The binder covers a mixed surface on peptidase inhibitor I78 from Altererythrobacter lutimaris: methionine-bearing helices, strands with aromatic and aliphatic side chains, and loops carrying arginines and aspartates.

Target sequence: MRSALLLAPATLISACATPPPPANITMDEMDTDRKFLCAADGVQSYVGQNADRETGMEILKASGARILRWGAPNSAWTMDYREDRVNVRYDRAMTITDITCG

The starting design, a 75-residue minibinder: QQHYSPEEQRRRLLMLFIRAMELFEEIRSIYHELASPEIQKEANAARRRELERRLEELHQQLDEANAEFDRVADQ

Backbone model:
Amino acid sequence: MRSALLLAPATLISACATPPPPANITMDEMDTDRKFLCAADGVQSYVGQNADRETGMEILKASGARILRWGAPNSAWTMDYREDRVNVRYDRAMTITDITCG
Amino acid sequence: QQHYSPEEQRRRLLMLFIRAMELFEEIRSIYHELASPEIQKEANAARRRELERRLEELHQQLDEANAEFDRVADQ
């Protein structure tokens, strides 16, 4: 009997809850003709969650922003204000520490 | 001074966003390694220092990508 042992896929067990499908970023969402206005009060529940691509896309969509800026620990934000930008800061544990618009 | 057509601007913005996300994922991977107890051993001090130096470089590149995104978005 020929061995047909399939290579077991490497399964990494994530401790995170199963998130909804991530928001897709397309050319249409980068459209400069559409008005985007960031609102951060509806996304504060993400503070304390894991900082990853999927959570970032959820914050971007739910905030109404066009752009998301990841902020490293201890980095300074520029003083420029952008109404269409959501800022998501993380710490060295890759935990979201604050979410702001600007 | 650069002025992009609306389609070229959208394309450049998408590429810069993808670059920022790629830099973020690299940073995330390094912080994951730095959190392991193995990296804290004295035998790994050189590796640990190299990872911290690379984090500094990646954070600078992320800041630059974010700044370039803002410049293109204002065109």
């Amino acid at each position: 009997m020929r061995s047909a042992l399939l290579l077991a896929p490497a399964t990494l067990i994530s401790a995170c809850a199963t998130p909804p499908p991530p928001a897709n970023i397309t050319m249409d969402e980068m459209d400069t003709d559409r008005k985007f206005l960031c609102a951060a009060d509806g996304v504060q529940s993400y503070v304390g969650q894991n900082a990853d691509r999927e959570t970032g896309m959820e914050i971007l969509k739910a905030s109404g922003a066009r752009i998301l800026r990841w902020g490293a620990p201890n980095s300074a934000w520029t003083m420029d204000y952008r109404e269409d930008r959501v800022n998501v800061r993380y710490d060295r544990a890759m935990t979201i520490t604050d979410i702001t618009c600007g | 001074q650069q002025h992009y057509s609306p389609e070229e601007q959208r394309r450049r913005l998408l590429m810069l966003f993808i670059r920022a996300m790629e830099l973020f994922e690299e940073i995330r991977s390094i912080y994951h390694e730095l959190a392991s107890p193995e990296i804290q051993k004295e035998a790994n001090a050189a590796r640990r220092r190299e990872l911290e130096r690379r984090l500094e470089e990646l954070h600078q590149q992320l800041d630059e990508a974010n700044a370039e995104f803002d410049r293109v978005a204002d065109q």

Two binder helices meet this surface. The first runs from target Met27 and Met30 toward Tyr90 and Met94, and the second returns past target Ala72 and Ile67 to Arg82. All structures and outcomes here are computed predictions, not laboratory measurements.

## Position 13

With lysine in place of Leu13, the binder is predicted to hold the target far less tightly than the starting design. Leucine rests against target Met30, which lysine only grazes, and binder Gln9 and Arg10 lose target Thr32 and Met27, respectively. A charge probably suits this nonpolar contact poorly.

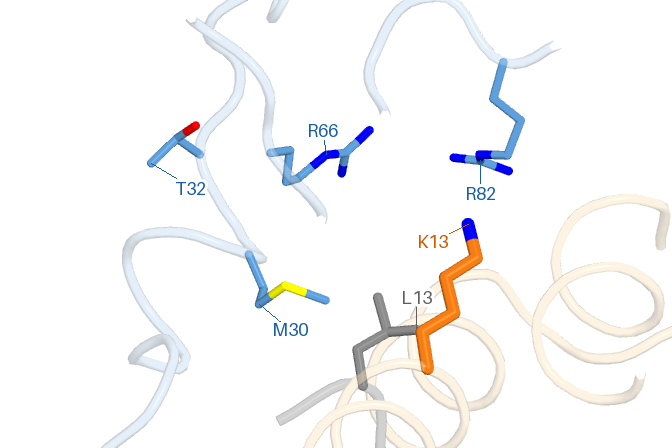
Lysine in place of Leu13, with the old side chain gray, the new one orange and target Met30, Thr32, Arg66 and Arg82 blue. Here and below, any dashes link polar atoms that lie close in one sampled model; the text goes by what most predictions agree on, which may be fewer bonds.

## Positions 11, 24, 28 and 62

A variant with isoleucine in place of Arg11, alanine in place of Phe24, lysine in place of Arg28 and tryptophan in place of Leu62 shows a large loss in predicted affinity. It cannot be placed reliably on the target. Removing the ring that meets target Trp70, Tyr90 and Met94 may contribute, but no substitution is isolated.

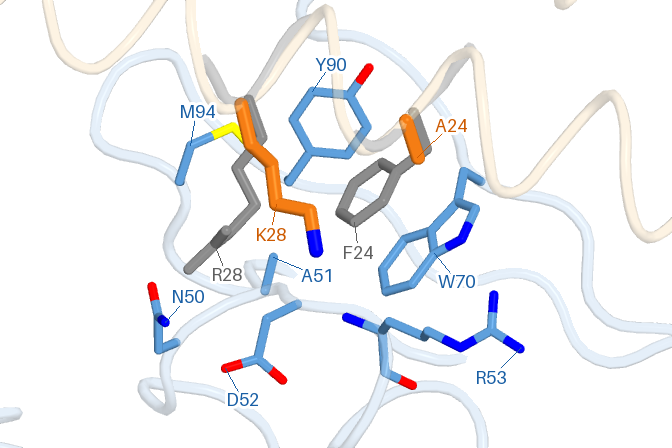
Alanine in place of Phe24 and lysine in place of Arg28, overlaid on the earlier pose near target Ala51, Trp70 and Met94.

## Position 28

The verdict on phenylalanine in place of Arg28 is sharply reduced predicted binding. Arginine hydrogen-bonds to the backbone of target Ala51 and lies against Asp52 and Met94, whereas the variant has no dependable bound arrangement. A rigid ring without a hydrogen-bond donor seems ill suited to this partly polar spot.

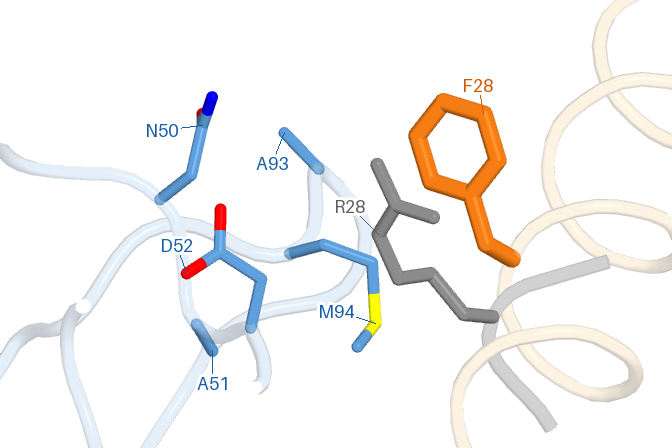
Phenylalanine in place of Arg28, near target Ala51, Asp52 and Met94.

## Position 59

With glutamate in place of His59, the binder is expected to bind more tightly, and becomes the best design so far. Both side chains touch target Ala72 and hydrogen-bond to Tyr90. The gain may come from new hydrogen bonds nearby, joining binder Asp63 to target Ser75 and binder Asn66 to the target Trp70 backbone, although binder Phe17 leaves target Met57.

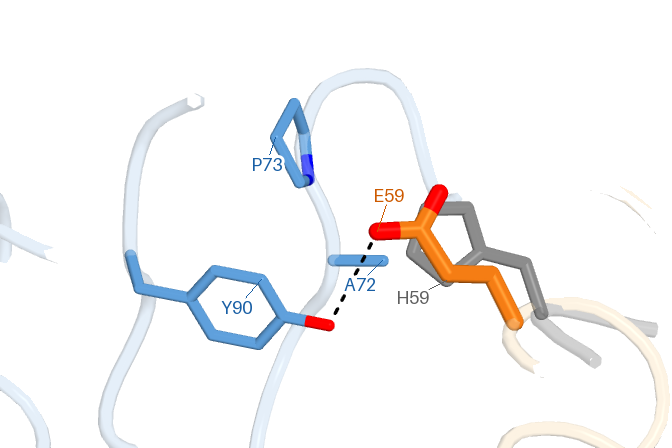
Glutamate in place of His59, near target Ala72, Pro73 and Tyr90.

## Position 24

Leucine in place of Phe24 brings a gain in computed affinity and is carried forward. It keeps target Ala51, Trp70, Tyr90 and Met94 but gives up Asp52, as does binder Arg28. Binder Phe17 trades target Met30 for Gly56 and Met57, and binder Leu62 reaches target Tyr90, suggesting that the smaller side chain lets the helices settle differently.

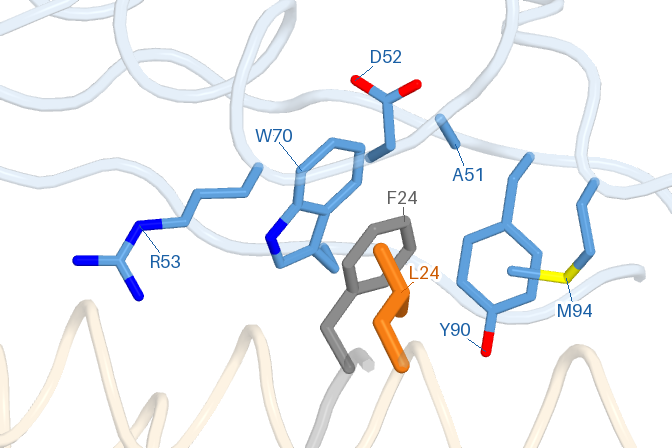
Leucine in place of Phe24, near target Trp70, Tyr90 and Met94.

## Position 11

For alanine in place of Arg11, the prediction is essentially unchanged binding, and arginine stays. Neither residue touches the target consistently, and a new salt bridge between binder Glu25 and target Arg53 brings no evident benefit.

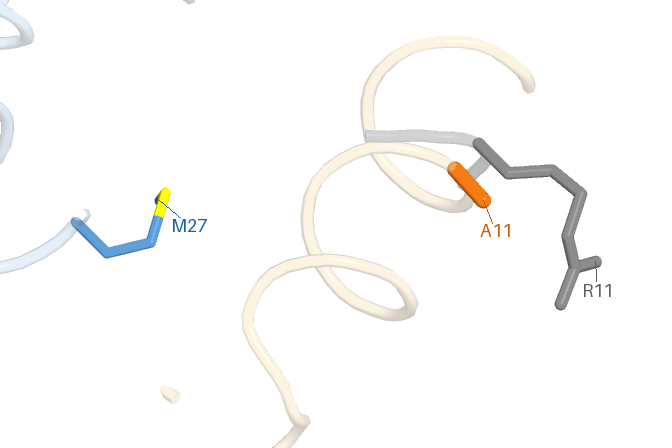
Alanine in place of Arg11, with target Met27.

## Position 22

The variant with aspartate in place of Glu22 is modelled to bind about as tightly as the best design so far, and is not kept. Aspartate forms a salt bridge with target Arg53, where glutamate has no lasting contact. Competition from water may offset the attraction.

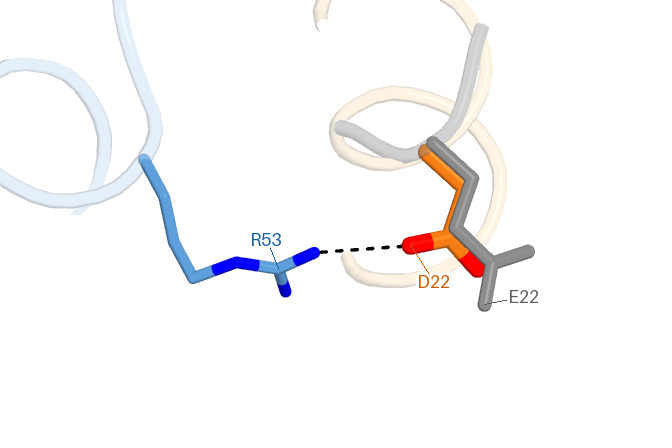
Aspartate in place of Glu22, with target Arg53.

## Positions 17, 24, 59 and 74

Methionine in place of Phe17, phenylalanine in place of Leu24, leucine in place of Glu59 and asparagine in place of Asp74 together give a large loss in predicted affinity. The binder shifts, its residue 17 moving from target Gly56, Met57 and Leu60 to Ile25 and Ile67. Phe24 regains target Asp52, but Leu59 only skims target Ala72, and the salt bridge from position 74 to target Arg82 becomes a hydrogen bond. These effects cannot be separated.

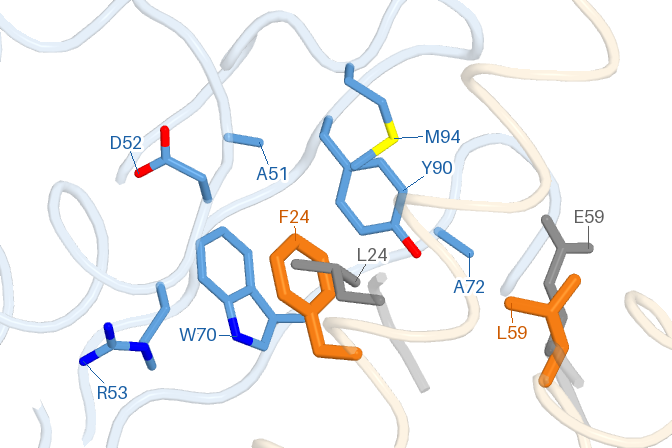
Phenylalanine in place of Leu24 and leucine in place of Glu59, near target Trp70, Ala72 and Tyr90.

## Position 6

The verdict on histidine in place of Pro6 is about the same predicted binding, so proline remains. Proline has no regular partner on the target, and histidine merely brushes target Met30, probably too lightly to matter.

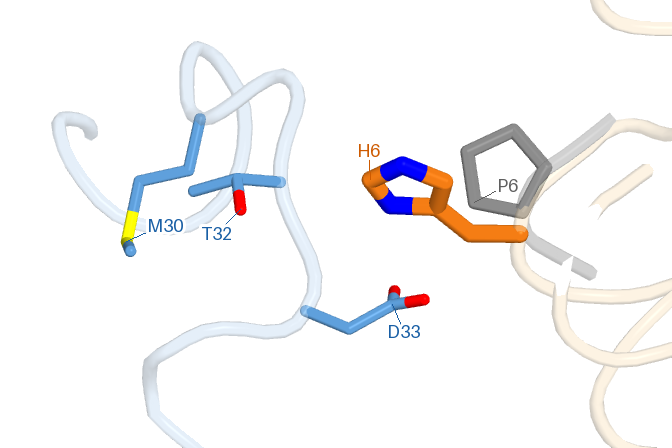
Histidine in place of Pro6, near target Met30, Thr32 and Asp33.

## Position 70

With asparagine in place of Asp70, the binder is predicted to bind far less tightly. Aspartate forms salt bridges with target Arg82 and Arg85, which the similarly sized amide hardly touches. Binder Asn66 also loses its hydrogen bond to the target backbone. The negative charge appears worth keeping despite nearby target Asp80.

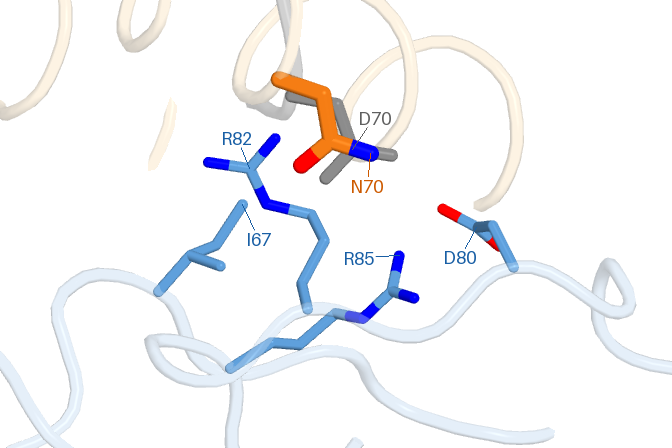
Asparagine in place of Asp70, near target Asp80, Arg82 and Arg85.

## Positions 24, 32, 46 and 66

Phenylalanine in place of Leu24, asparagine in place of His32, glycine in place of Ala46 and tyrosine in place of Asn66 yield a gain in modelled affinity, and all are carried forward. Tyr66 retains asparagine's contact with target Arg69 and hydrogen bond to the Trp70 backbone, while adding packing against target Ile67 and Leu68 and a hydrogen bond to the Leu68 backbone. Phe24 recovers target Asp52, Asn32 grazes target Met94, and Gly46 makes no stable contact.

Binder Leu13 and Leu14 also gain packing, while Leu62 loses some. Tyrosine's broader coverage of the target strand is a plausible cause, but it is not tested alone.

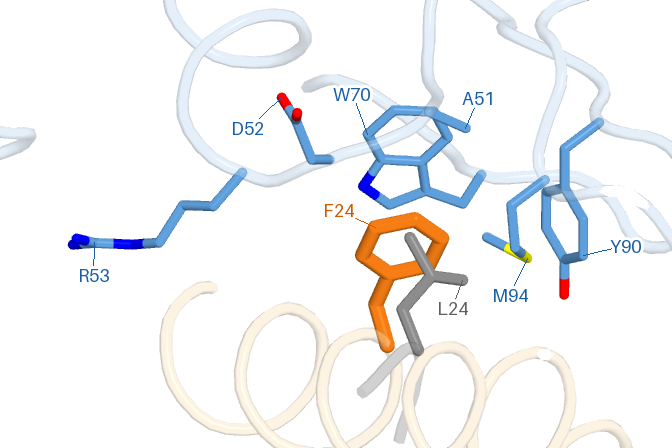
Phenylalanine in place of Leu24, near target Asp52, Trp70 and Tyr90.

## Position 24 again

Leucine in place of Phe24 now gives greatly reduced predicted binding, so phenylalanine stays. Leucine loses target Ala51, and binder Arg11, Leu14 and Tyr31 lose target Met27, Thr26 and Tyr90, respectively. The same substitution helps in the earlier background, so the better fit here apparently depends on how the rest of the binder sits.

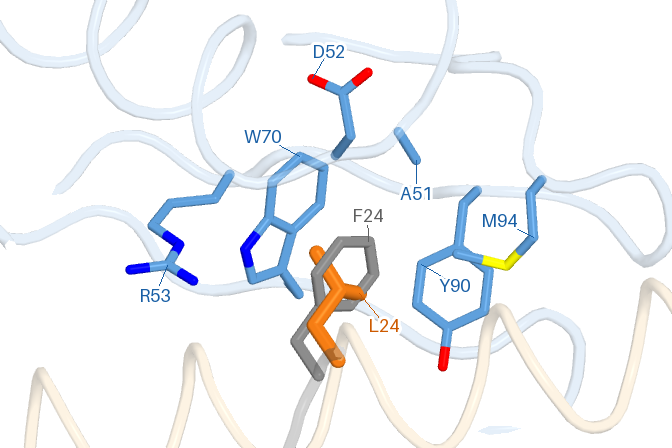
Leucine in place of Phe24, near target Ala51, Trp70 and Tyr90.

## Positions 24, 69, 70 and 74

The variant with asparagine in place of Phe24, alanine in place of Phe69, tryptophan in place of Asp70 and asparagine in place of Asp74 is expected to bind far less tightly. No trustworthy complex emerges. It removes the rings lying against target Tyr90 and Ile67 and the charges paired with target Arg82 and Arg85, and any of these losses could matter.

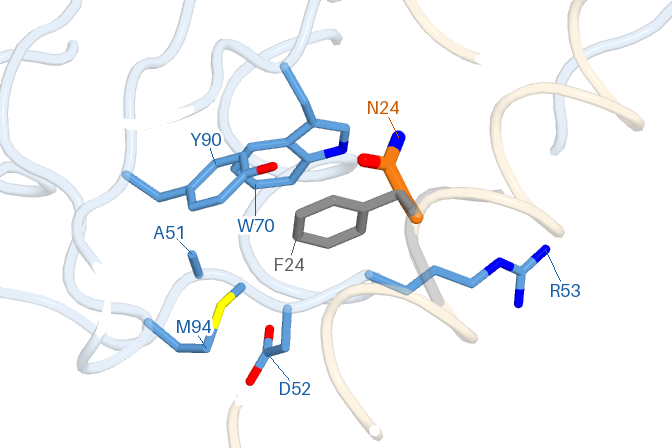
Asparagine in place of Phe24, overlaid on the earlier pose near target Trp70, Tyr90 and Met94.

## Position 69

Tyrosine in place of Phe69 makes no appreciable change in computed affinity and is not adopted. The ring loses target Arg66 but still covers Met30 and Ile67, which may be the packing that counts.

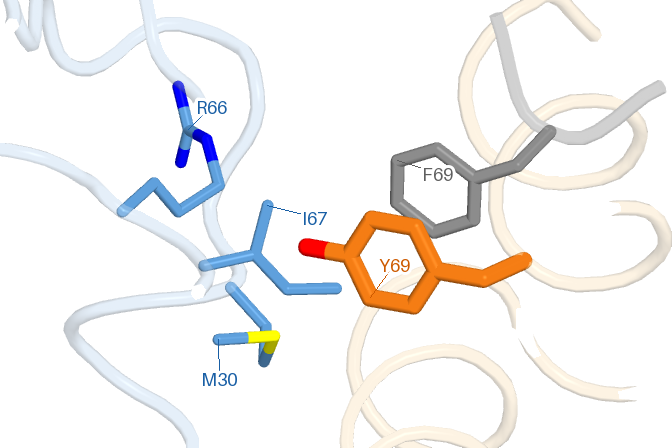
Tyrosine in place of Phe69, near target Met30, Arg66 and Ile67.

## Positions 24, 55, 59 and 62

The verdict on tyrosine in place of Phe24, phenylalanine in place of Leu55, arginine in place of Glu59 and phenylalanine in place of Leu62 is much weaker predicted binding. Phe24 and Glu59 both engage target Tyr90 beforehand, while the leucines scarcely reach the target. Added bulk or the reversed charge could be responsible, but the variant's placement is too uncertain to tell.

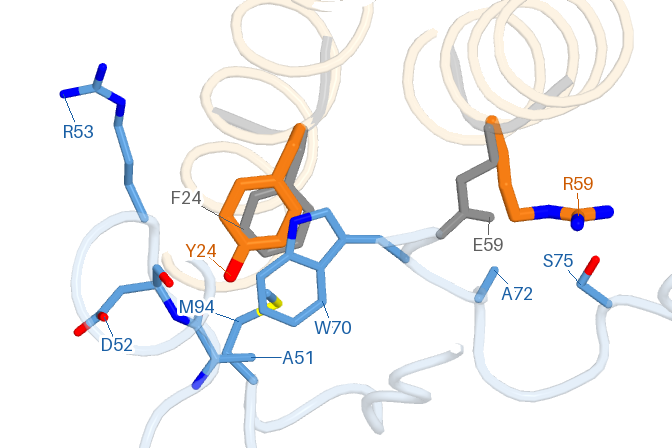
Tyrosine in place of Phe24 and arginine in place of Glu59, overlaid on the earlier pose near target Trp70, Ala72 and Met94.

## Another side chain at 24

With tryptophan in place of Phe24, the binder is modelled to bind far less tightly than the best design so far. It finds no convincing position on the target. The double ring is probably too large for the space phenylalanine fills among target Ala51, Asp52, Trp70, Tyr90 and Met94.

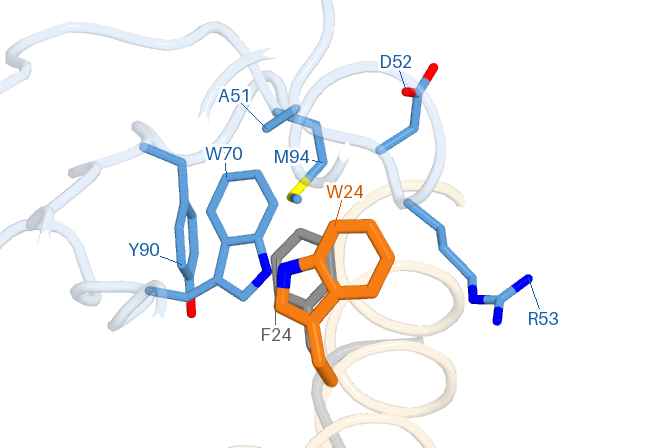
Tryptophan in place of Phe24, overlaid on the earlier pose near target Ala51, Trp70 and Tyr90.

## Positions 10, 13, 73 and 74

Glutamate in place of Arg10, tryptophan in place of Leu13 and glutamine in place of both Ala73 and Asp74 bring a large loss in predicted affinity. Residue 10 lets go of target Met27, Met30 and Asp31, and Trp13 exchanges target Met30 for a hydrogen bond to the Arg66 backbone. Gln73 makes only glancing contacts, and Gln74 lacks the salt bridge to target Arg82. The damage may be shared.

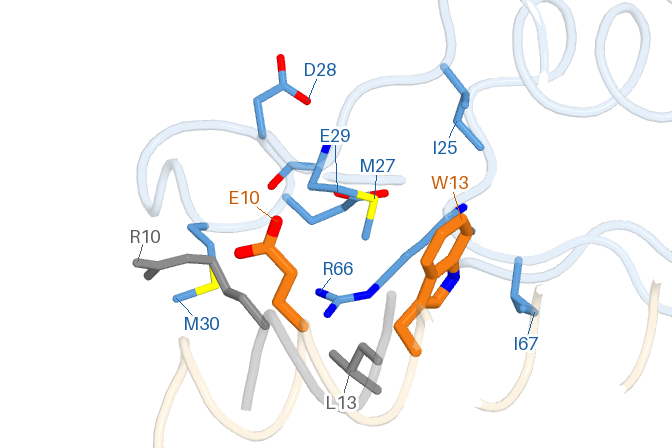
Glutamate in place of Arg10 and tryptophan in place of Leu13, near target Met27, Met30 and Arg66.

## What the predictions favor

The best design overall: QQHYSPEEQRRRLLMLFIRAMELFEEIRSIYNELASPEIQKEANAGRRRELERRLEELEQQLDEAYAEFDRVADQ

It differs from the start by Asn32, Gly46, Glu59 and Tyr66, and is predicted to bind far better, with a confidently modelled interface.

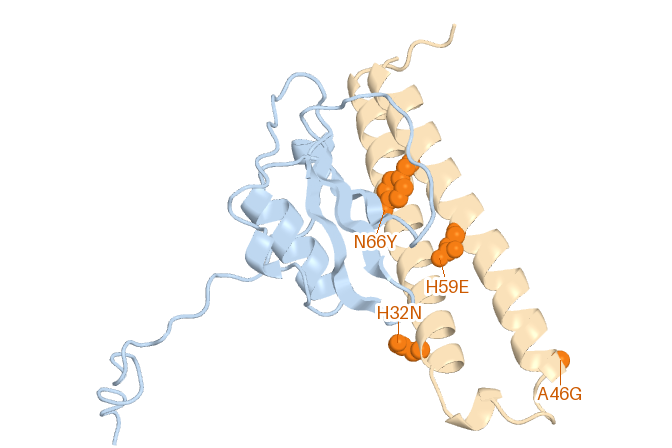
The final complex, with the target pale blue, the binder pale orange and side chains that differ from the start as orange spheres.

On the binder's first helix, the predictions favor nonpolar packing: Leu13 against target Met30, Phe17 against target Met57 and Leu60, and a hydrophobic residue at 24 among target Trp70, Tyr90 and Met94. Phenylalanine suits that position in the final design, though leucine is preferred in an earlier one. Arg28 lies alongside, against target Asp52 and Met94.

On the second helix, they favor glutamate at 59 facing target Tyr90, an aromatic ring at 69 over target Met30 and Ile67, and aspartate at 70 between target Arg82 and Arg85. Binder Tyr66 along the target strand and Asp74 beside target Arg82 also look useful, although, like Phe17, they are changed only in combinations.

The predictions argue against lysine at binder position 13, tryptophan at 24, phenylalanine at 28 and neutralizing position 70. The peripheral substitutions tried at 6, 11 and 22 offer little, even when a new salt bridge appears.